Researcher: The surface of interest is a face of the target built from helices and the loops between them, where greasy side chains sit beside polar ones and several arginines. The target is a bacterial PIN domain-containing protein, and the binder is an 84-residue helical minibinder.
Target sequence: MNVVYDTNVILDVLLQRQPFDIESARIMNFVEAGSIGGYLCATTLTNIHYIVTRTYSVKQSLDGIQRLLRIFDIAPVNRIVLENAAQSKFADFEDAVLYESAKFMDADAIVTRNIRDFKLALLPVYTPRELSMIFAEPGSENE
Starting binder sequence: MSGFSEEELDRLESLFRELMEALGADGELPANLSEEDRRVIVNMLLAADDWDRPPDDPEERREMLEVQEKQLRKAIAIVRKARQ

The two are predicted to dock like this:
């Protein structure tokens, strides 16, 4: 299963943004363990660099990016992706680019905290908790 | 609509205003904060952007409210202590 991770899911982990950080870290561990084929839109890395640099430092930002590149593959942002995004009815252009990038590489799903922002998407969109429940064993307890 | 109630949102906004008052007119962070304390304040300054789009699940939404109220109070305390 190939999943494109939204920028905010990654930021929740890197910035320890409570209460979201724990569940986001769990689903990121699925990628690291090889249970999920995890992808980042190419623009996600530039957004991470900008925000983490403002919060901490350039060094910490680049260290985080290097770790992400060891864990995730990249969903491409090419001319077709950008043209389709610019013609889309998504409210946020960056969300449109992420969706079109996911669609271009034939991703199985997108994971995001903001599923309403992706309501126009024609592929499955999960919250971190929903994605975690898909890959949790059919257990007896919900938390 | 599956968002925060008017009362819940008012509580978050009241704490946010208190944080902004503690930071002062230009919103400058106090000098010499630990990395952890700086992170708490910065995360709460950005949190208001999420309040119009909380989780749809009522349990997740309740957890968000509880955690963010606690973190806002912590941020206020950090700023006030640093400005003594």
How does the starting design cover that face?

Modeller: Nothing here has been measured in a laboratory: the structures and the effects of every mutation are all computed. In the starting model, the binder's helix 2 lies along target residues Leu15 to Arg17 and Thr55 to Gln60. Binder Arg39 packs on Leu15, Gln16 and Tyr56, while Arg38 and Asn43 hydrogen-bond to the target's backbone. The loop after helix 2 faces Arg116 and Asp117, and helix 3 runs past Pro19, Phe20 and Arg129. This design is the first parent.

Researcher: Trial 1 is N43D, in the middle of helix 2. What does it do?

Modeller: It ranks far lower than the parent, which stays. Asn43's side chain hydrogen-bonds to the backbone of target Leu15 and packs on Arg17. With Asp43 the calculation settles on no reliable pose, so the new contacts can't be read. Asp is nearly the same size as Asn, so the likely problem is trading a neutral amide for a charged group.

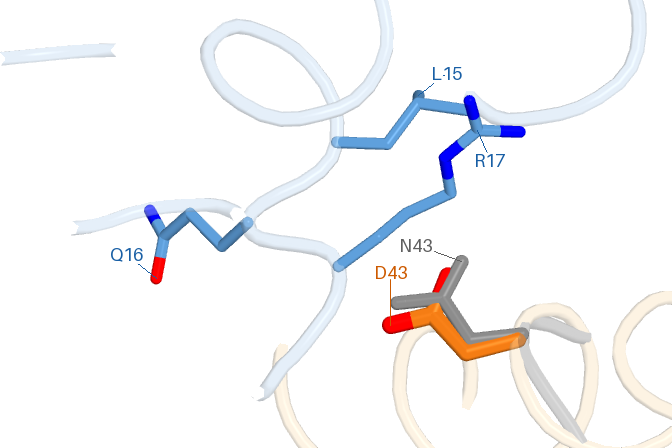
N43D, with the variant laid onto the parent's pose, near target Leu15, Gln16 and Arg17; the old side chain is gray, the new one orange and the target's residues blue. Throughout, dashed lines are the polar contacts of just the one model drawn; the discussion ignores those that don't recur across predictions.

Researcher: Trial 2 pairs R39E on helix 2 with Q71K on helix 3. How does the pair fare?

Modeller: The pair is strongly disfavored by the calculation, and the parent is kept. Arg39 packs on target Leu15, Gln16 and Tyr56 and hydrogen-bonds to Gln16; Gln71 hydrogen-bonds to Gln18. Neither new side chain can be placed with confidence. Reversing the charge at 39 may cost that broad contact, but the trial can't separate the two mutations.

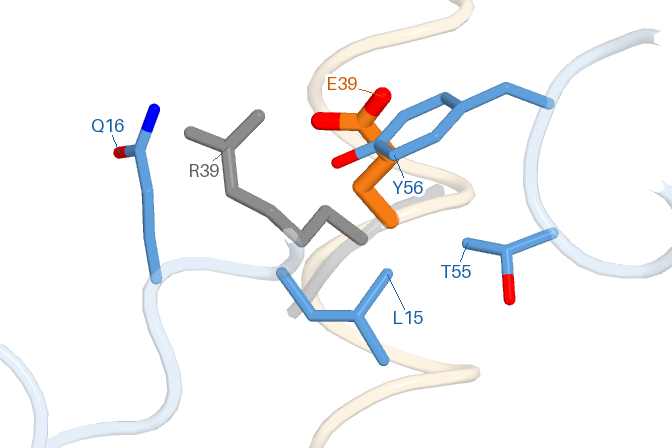
R39E, with the variant laid onto the parent's pose, near target Leu15, Gln16, Thr55 and Tyr56.

Researcher: Trial 3 is L46I, further along helix 2. Does so small a change matter?

Modeller: It is predicted to be deleterious, so the parent stands. Leu46 has no lasting contact with the target in this parent, and the variant's pose is too uncertain to interpret. Both side chains are greasy and equal in size, differing only in shape. The contacts don't explain the drop.

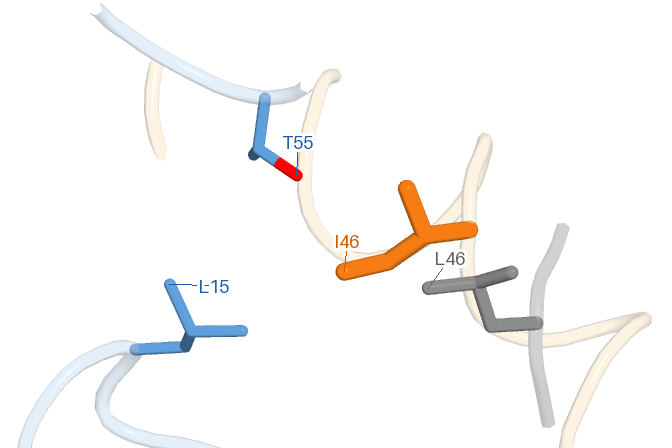
L46I, near target Leu15 and Thr55.

Researcher: Trial 4 combines E60D and Q71M, both on helix 3. Where does it land?

Modeller: It is a poorer predicted binder, and the parent is unchanged. Glu60 packs on target Arg129 and forms a salt bridge with it, while Gln71 hydrogen-bonds to Gln18. No dependable pose shows what replaces these contacts. Asp keeps the charge but is shorter, so it may fill the space at 60 less well; the share due to Q71M is unknown.

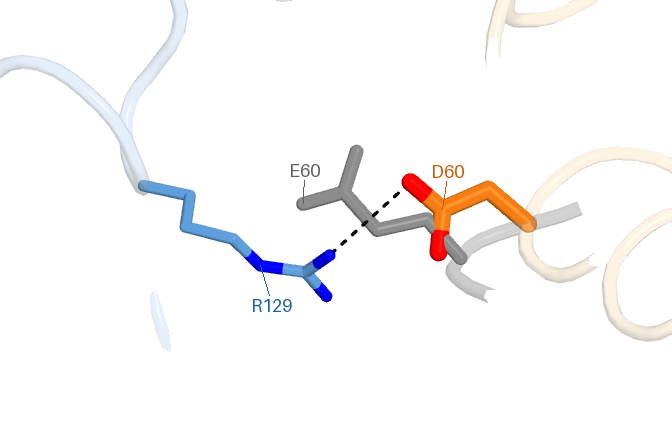
E60D from the E60D and Q71M pair, near target Arg129.

Researcher: Trial 5 keeps E60D but joins it to R38K on helix 2. What happens?

Modeller: This pair is predicted to bind much more weakly than the parent, which remains in place. Arg38's side chain hydrogen-bonds to the backbone of target Thr55, and Glu60 makes its salt bridge with Arg129. The model of the variant is again too unsure to read. Lys is also positive but has a smaller polar group, so it may hold that backbone less well. Still, the mutations arrive together, and neither can be blamed alone.

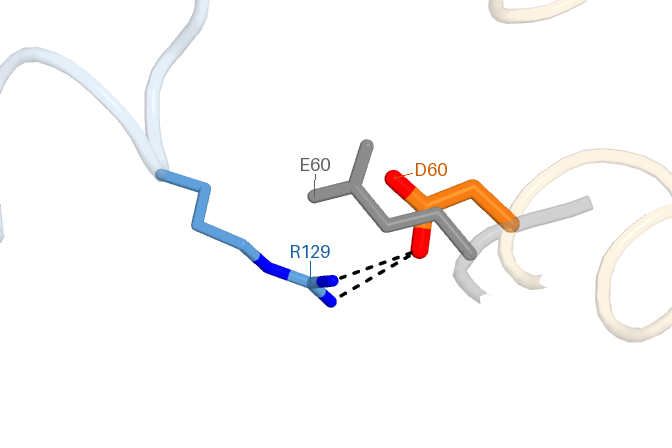
E60D from the R38K and E60D pair, near target Arg129.

Researcher: Trial 6 is E60L, alone. That removes the charge facing Arg129.

Modeller: It ranks higher and becomes the parent. The salt bridge is gone, and Leu60 packs instead on target Pro19 and Phe20. Nearby, binder Pro55 now packs on Phe20, and Arg39 adds contact with Thr55. Val67 loses Pro19, and Gln71 loses its hydrogen bond to Gln18. A greasy side chain probably suits the Pro19 and Phe20 surface better than a charged one.

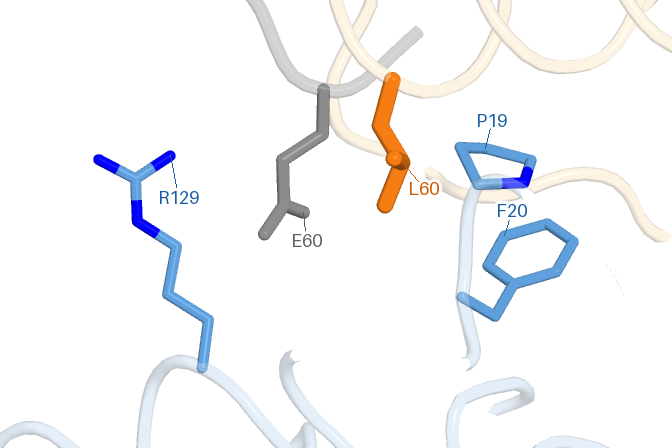
E60L, near target Pro19, Phe20 and Arg129.

Researcher: Trial 7 is R53N, in the loop after helix 2. Arg53 has a salt bridge to lose as well.

Modeller: The calculation favors it, and Asn53 is carried forward in the new parent. Arg53 pairs with target Asp117, packs on Asn114 and hydrogen-bonds to it through its own backbone. Asn53 gives up the salt bridge, but its side chain hydrogen-bonds to the backbone of Asn114 and packs on Asn114 and Arg116. Arg38 also gains a hydrogen bond to the backbone of Arg54. One plausible reason is that a neutral side chain avoids placing another positive charge beside Arg116.

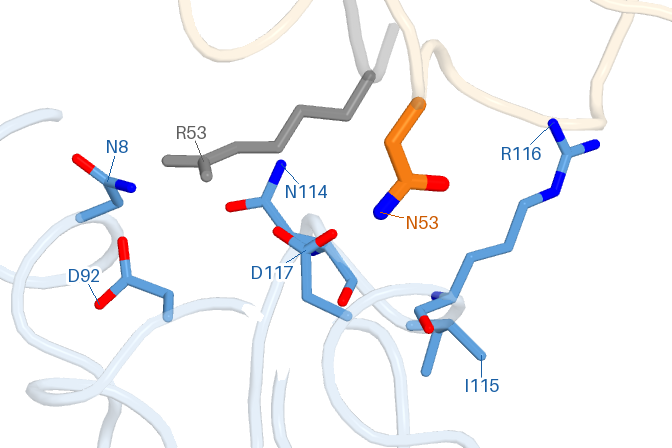
R53N, near target Asn8, Asp92, Asn114, Ile115, Arg116 and Asp117.

Researcher: Trial 8 returns to helix 3 with L60G. What is left without a side chain there?

Modeller: It is predicted to bind more weakly than the parent, so Leu60 stays. Gly60 has no lasting target contact, where Leu60 packs on Pro19 and Phe20. Pro55 also loses Phe20, and Met64 loses Pro19. The loop gains hydrogen bonds, from Asp52's backbone to Arg116 and from Asn53's side chain to the backbone of Ile115 and Arg116. These apparently don't make up for the lost greasy contact.

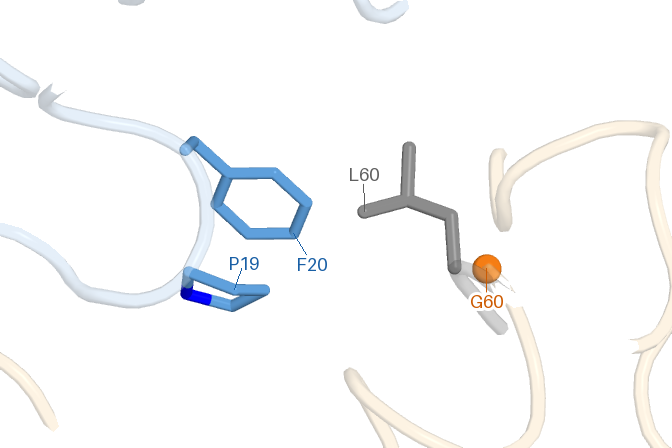
L60G, near target Pro19 and Phe20.

Researcher: Trial 9 changes D50W, at the end of helix 2, and D52E, in the loop beyond it. What does the prediction say?

Modeller: The double mutant ranks far below the parent, which is retained. Asp50 forms a salt bridge with target Arg113 and a hydrogen bond with Asn114, whereas Asp52 has only marginal contact with Arg116. The calculation offers no trustworthy pose for the variant. Trp is large and uncharged, so it can't replace the salt bridge, a likely cause of the drop, though D52E is not tested separately here.

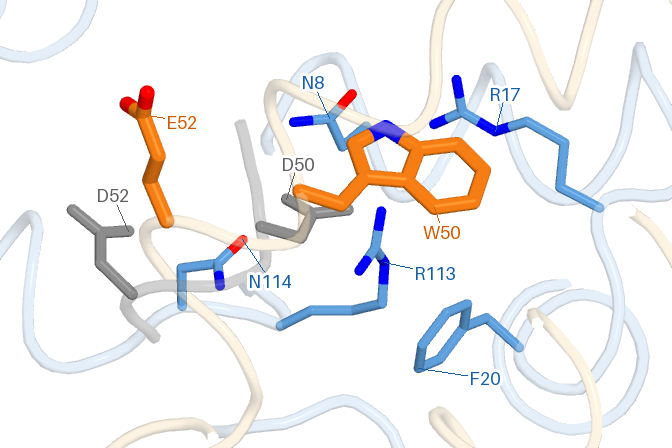
D50W and D52E, near target Asn8, Arg17, Phe20, Arg113 and Asn114.

Researcher: Trial 10 is D52H by itself. Does losing that negative charge count?

Modeller: It is predicted to be neutral, and the parent is kept. Asp52 scarcely meets target Arg116, and His52 settles on no target residue at all. With so little contact before or after, there is little for the mutation to disturb.

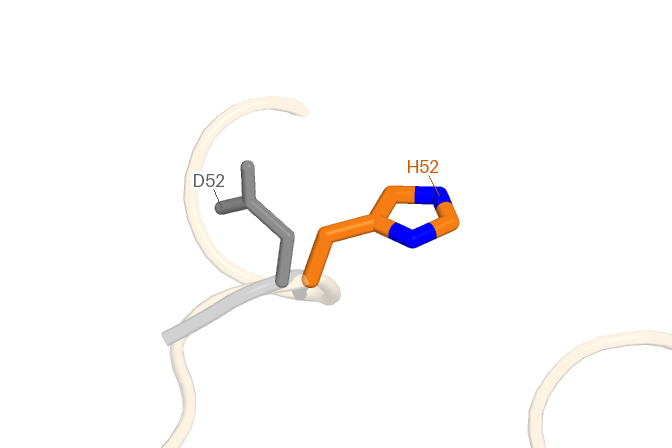
D52H, with no target residue close enough to be drawn.

Researcher: Trial 11 is E63W on helix 3. Pro19 is close by; does an aromatic ring help?

Modeller: It is a poorer predicted binder than the parent, so Glu63 stays. Both Glu63 and Trp63 pack on target Pro19, but with Trp in place Leu60 loses its contact with Phe20. The bulky ring may be crowding its neighbor.

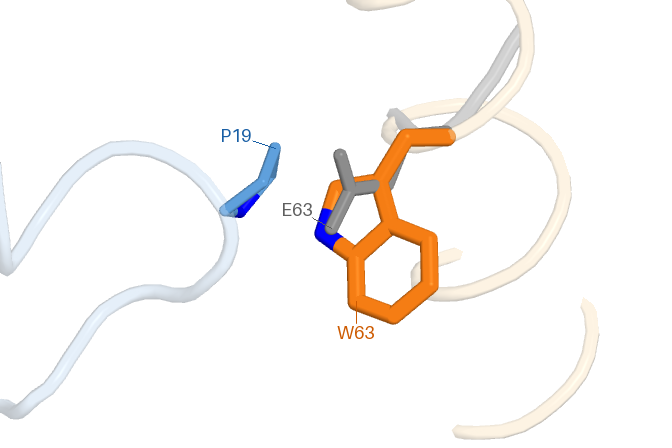
E63W, near target Pro19.

Researcher: Trial 12 is D56Q, in the loop. Asp56 has a salt bridge with target Arg116, so what does Gln do?

Modeller: The calculation sees about no difference, and the parent carries on. Gln56 loses the salt bridge and finds no steady contact of its own. This salt bridge seems to add little to the predicted binding, perhaps because it is exposed to water.

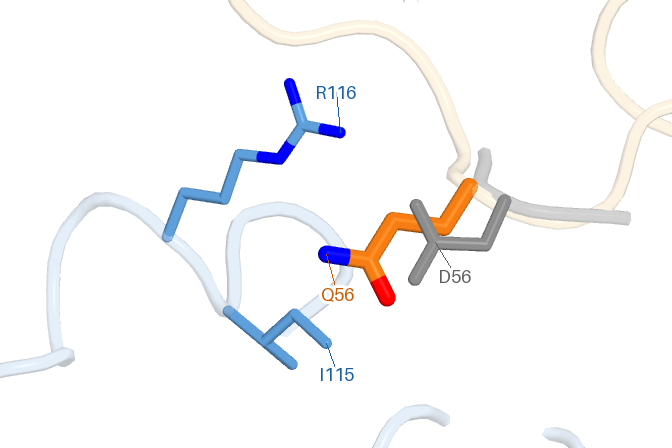
D56Q, near target Ile115 and Arg116.

Researcher: Trial 13 tries L60H, which puts a polar ring at 60. Can it use Arg129?

Modeller: It ranks lower, and the parent keeps Leu60. His60 does reach target Arg129, packing on it and hydrogen-bonding to it, but leaves Pro19 and Phe20. Pro55 loses Phe20 and Met64 loses Pro19, as with Gly60. New hydrogen bonds appear from Arg39 to the backbone of Leu15, from Asn53 to the backbone of Ile115, and from Asp52's backbone to Arg116. Greasy contact again seems worth more here than added polar contact.

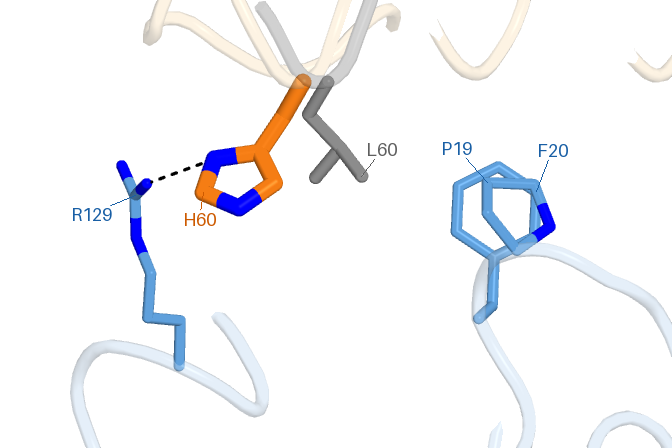
L60H, near target Pro19, Phe20 and Arg129.

Researcher: Trial 14 is E63M. This side chain is greasy like Trp, but slimmer.

Modeller: It is predicted to be neutral, and the parent doesn't change. Met63 packs on target Pro19 just as Glu63 does. Contact with Pro19 apparently doesn't depend on charge at this position.

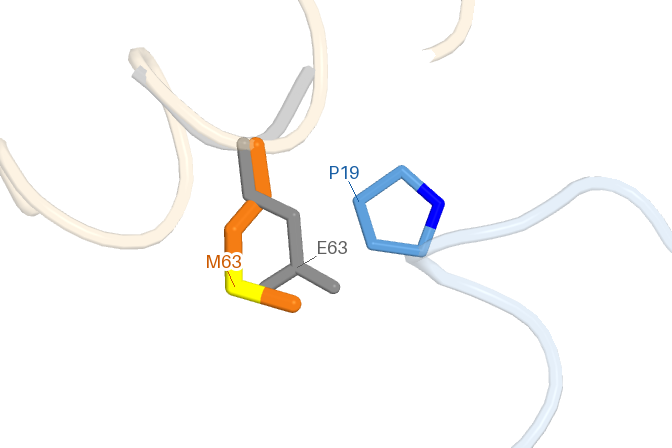
E63M, near target Pro19.

Researcher: Trial 15 joins R38Q and L46I, both on helix 2. How does it compare?

Modeller: It is predicted to bind far more weakly, and the parent holds. Arg38 hydrogen-bonds to the backbone of target Arg54 and Thr55; Gln38 only grazes Tyr56. Leu46, which packs on Ile51 in this parent, becomes an Ile with slight contact to Leu15 and Arg17. Leu60 also loses Pro19, while a few contacts to Asn114 and Arg116 rearrange. The shorter, neutral Gln probably can't replace Arg38's hold on the backbone, but L46I was also unfavorable alone on an earlier parent, so the blame may be shared.

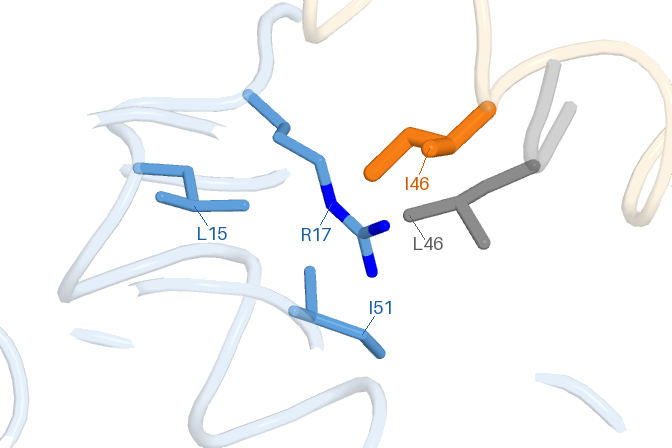
L46I from the R38Q and L46I pair, near target Leu15, Arg17 and Ile51.

Researcher: Trial 16 pairs E35Q, on helix 2, with Q71E, on helix 3. What changes?

Modeller: The pair is predicted to be beneficial and becomes the parent. Glu35 packs on target Tyr56; Gln35 does too, and adds a hydrogen bond to Gln60. Position 71 has no steady target contact before or after. Arg38 exchanges the backbone of Arg54 for that of Tyr56, and Arg39 gains a hydrogen bond to the backbone of Leu15 but loses its packing on Gln16. The contacts point towards Gln35, perhaps because a neutral amide suits Gln60, but the pair is not split.

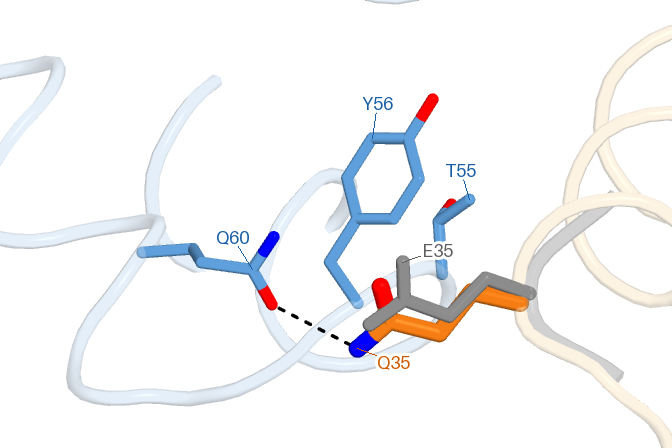
E35Q from the E35Q and Q71E pair, near target Thr55, Tyr56 and Gln60.

Researcher: Trial 17 is Q35I. Would a greasy side chain do better against Tyr56?

Modeller: It is strongly disfavored, and the parent keeps Gln35. The variant yields no pose firm enough to show where Ile35 goes. Ile can't form the side-chain hydrogen bond that Gln35 makes with target Gln60, which may be why it fails.

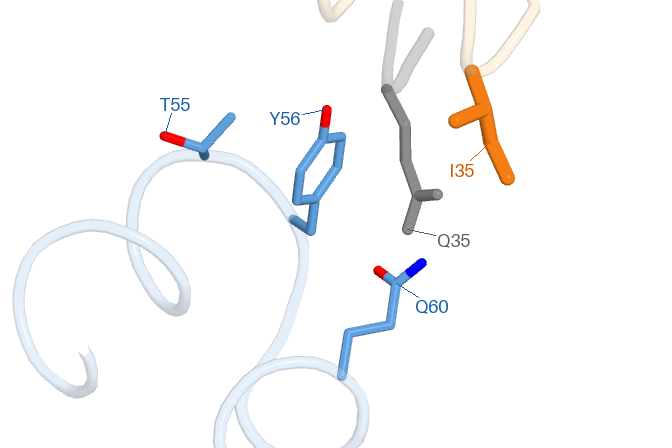
Q35I, near target Thr55, Tyr56 and Gln60.

Researcher: Which design stands at the end, and how does it compare with the start?

Modeller: The parent from trial 16 is the overall best, with E35Q, R53N, E60L and Q71E. It ranks far higher than the starting design, and its modelled interface is confident, though whether it binds in reality is unknown.
Final binder sequence: MSGFSEEELDRLESLFRELMEALGADGELPANLSQEDRRVIVNMLLAADDWDNPPDDPELRREMLEVQEKELRKAIAIVRKARQ

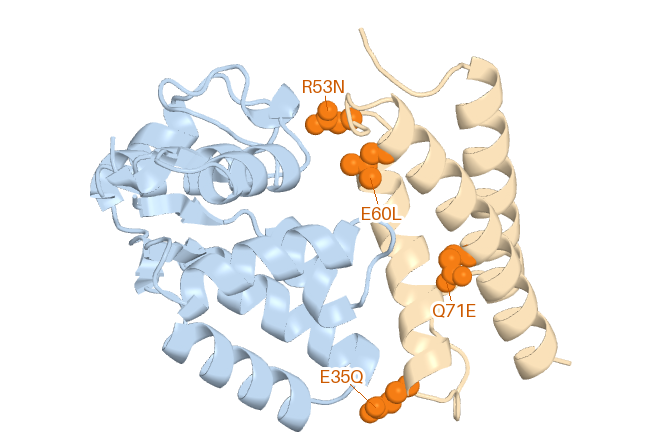
The whole final complex, with the target in pale blue, the binder in pale orange and the side chains that differ from the start as orange spheres.

Researcher: So what does this target want from a binder?

Modeller: The predictions favor a greasy side chain at 60, against target Pro19 and Phe20. Leu beats Glu, Gly and His there, and Asp appears only in unfavorable pairs. On helix 2 they favor neutral amides: Asn43 on the backbone of Leu15, where Asp does badly, and Gln35 beside Tyr56 and Gln60, where Ile does badly. Gln35's gain over Glu still comes with Q71E attached.

Arg38 and Arg39 look worth keeping for their hold on the Leu15 and Thr55 to Tyr56 stretch, although their replacements were tried only in pairs. Leu46 is preferred to Ile, for reasons the contacts leave unclear. In the loop, Asn53 is favored over Arg near Asn114 and Arg116. Asp50 facing Arg113 is a sensible one to keep, with the same doubt about pairing.

Positions 52 and 56 tolerate the single changes tried, and 63 accepts Met but not bulky Trp. The main things to avoid are losing the greasy contact at 60, and assuming that every salt bridge earns its place: those made by Glu60 and Arg53 were given up for predicted gains.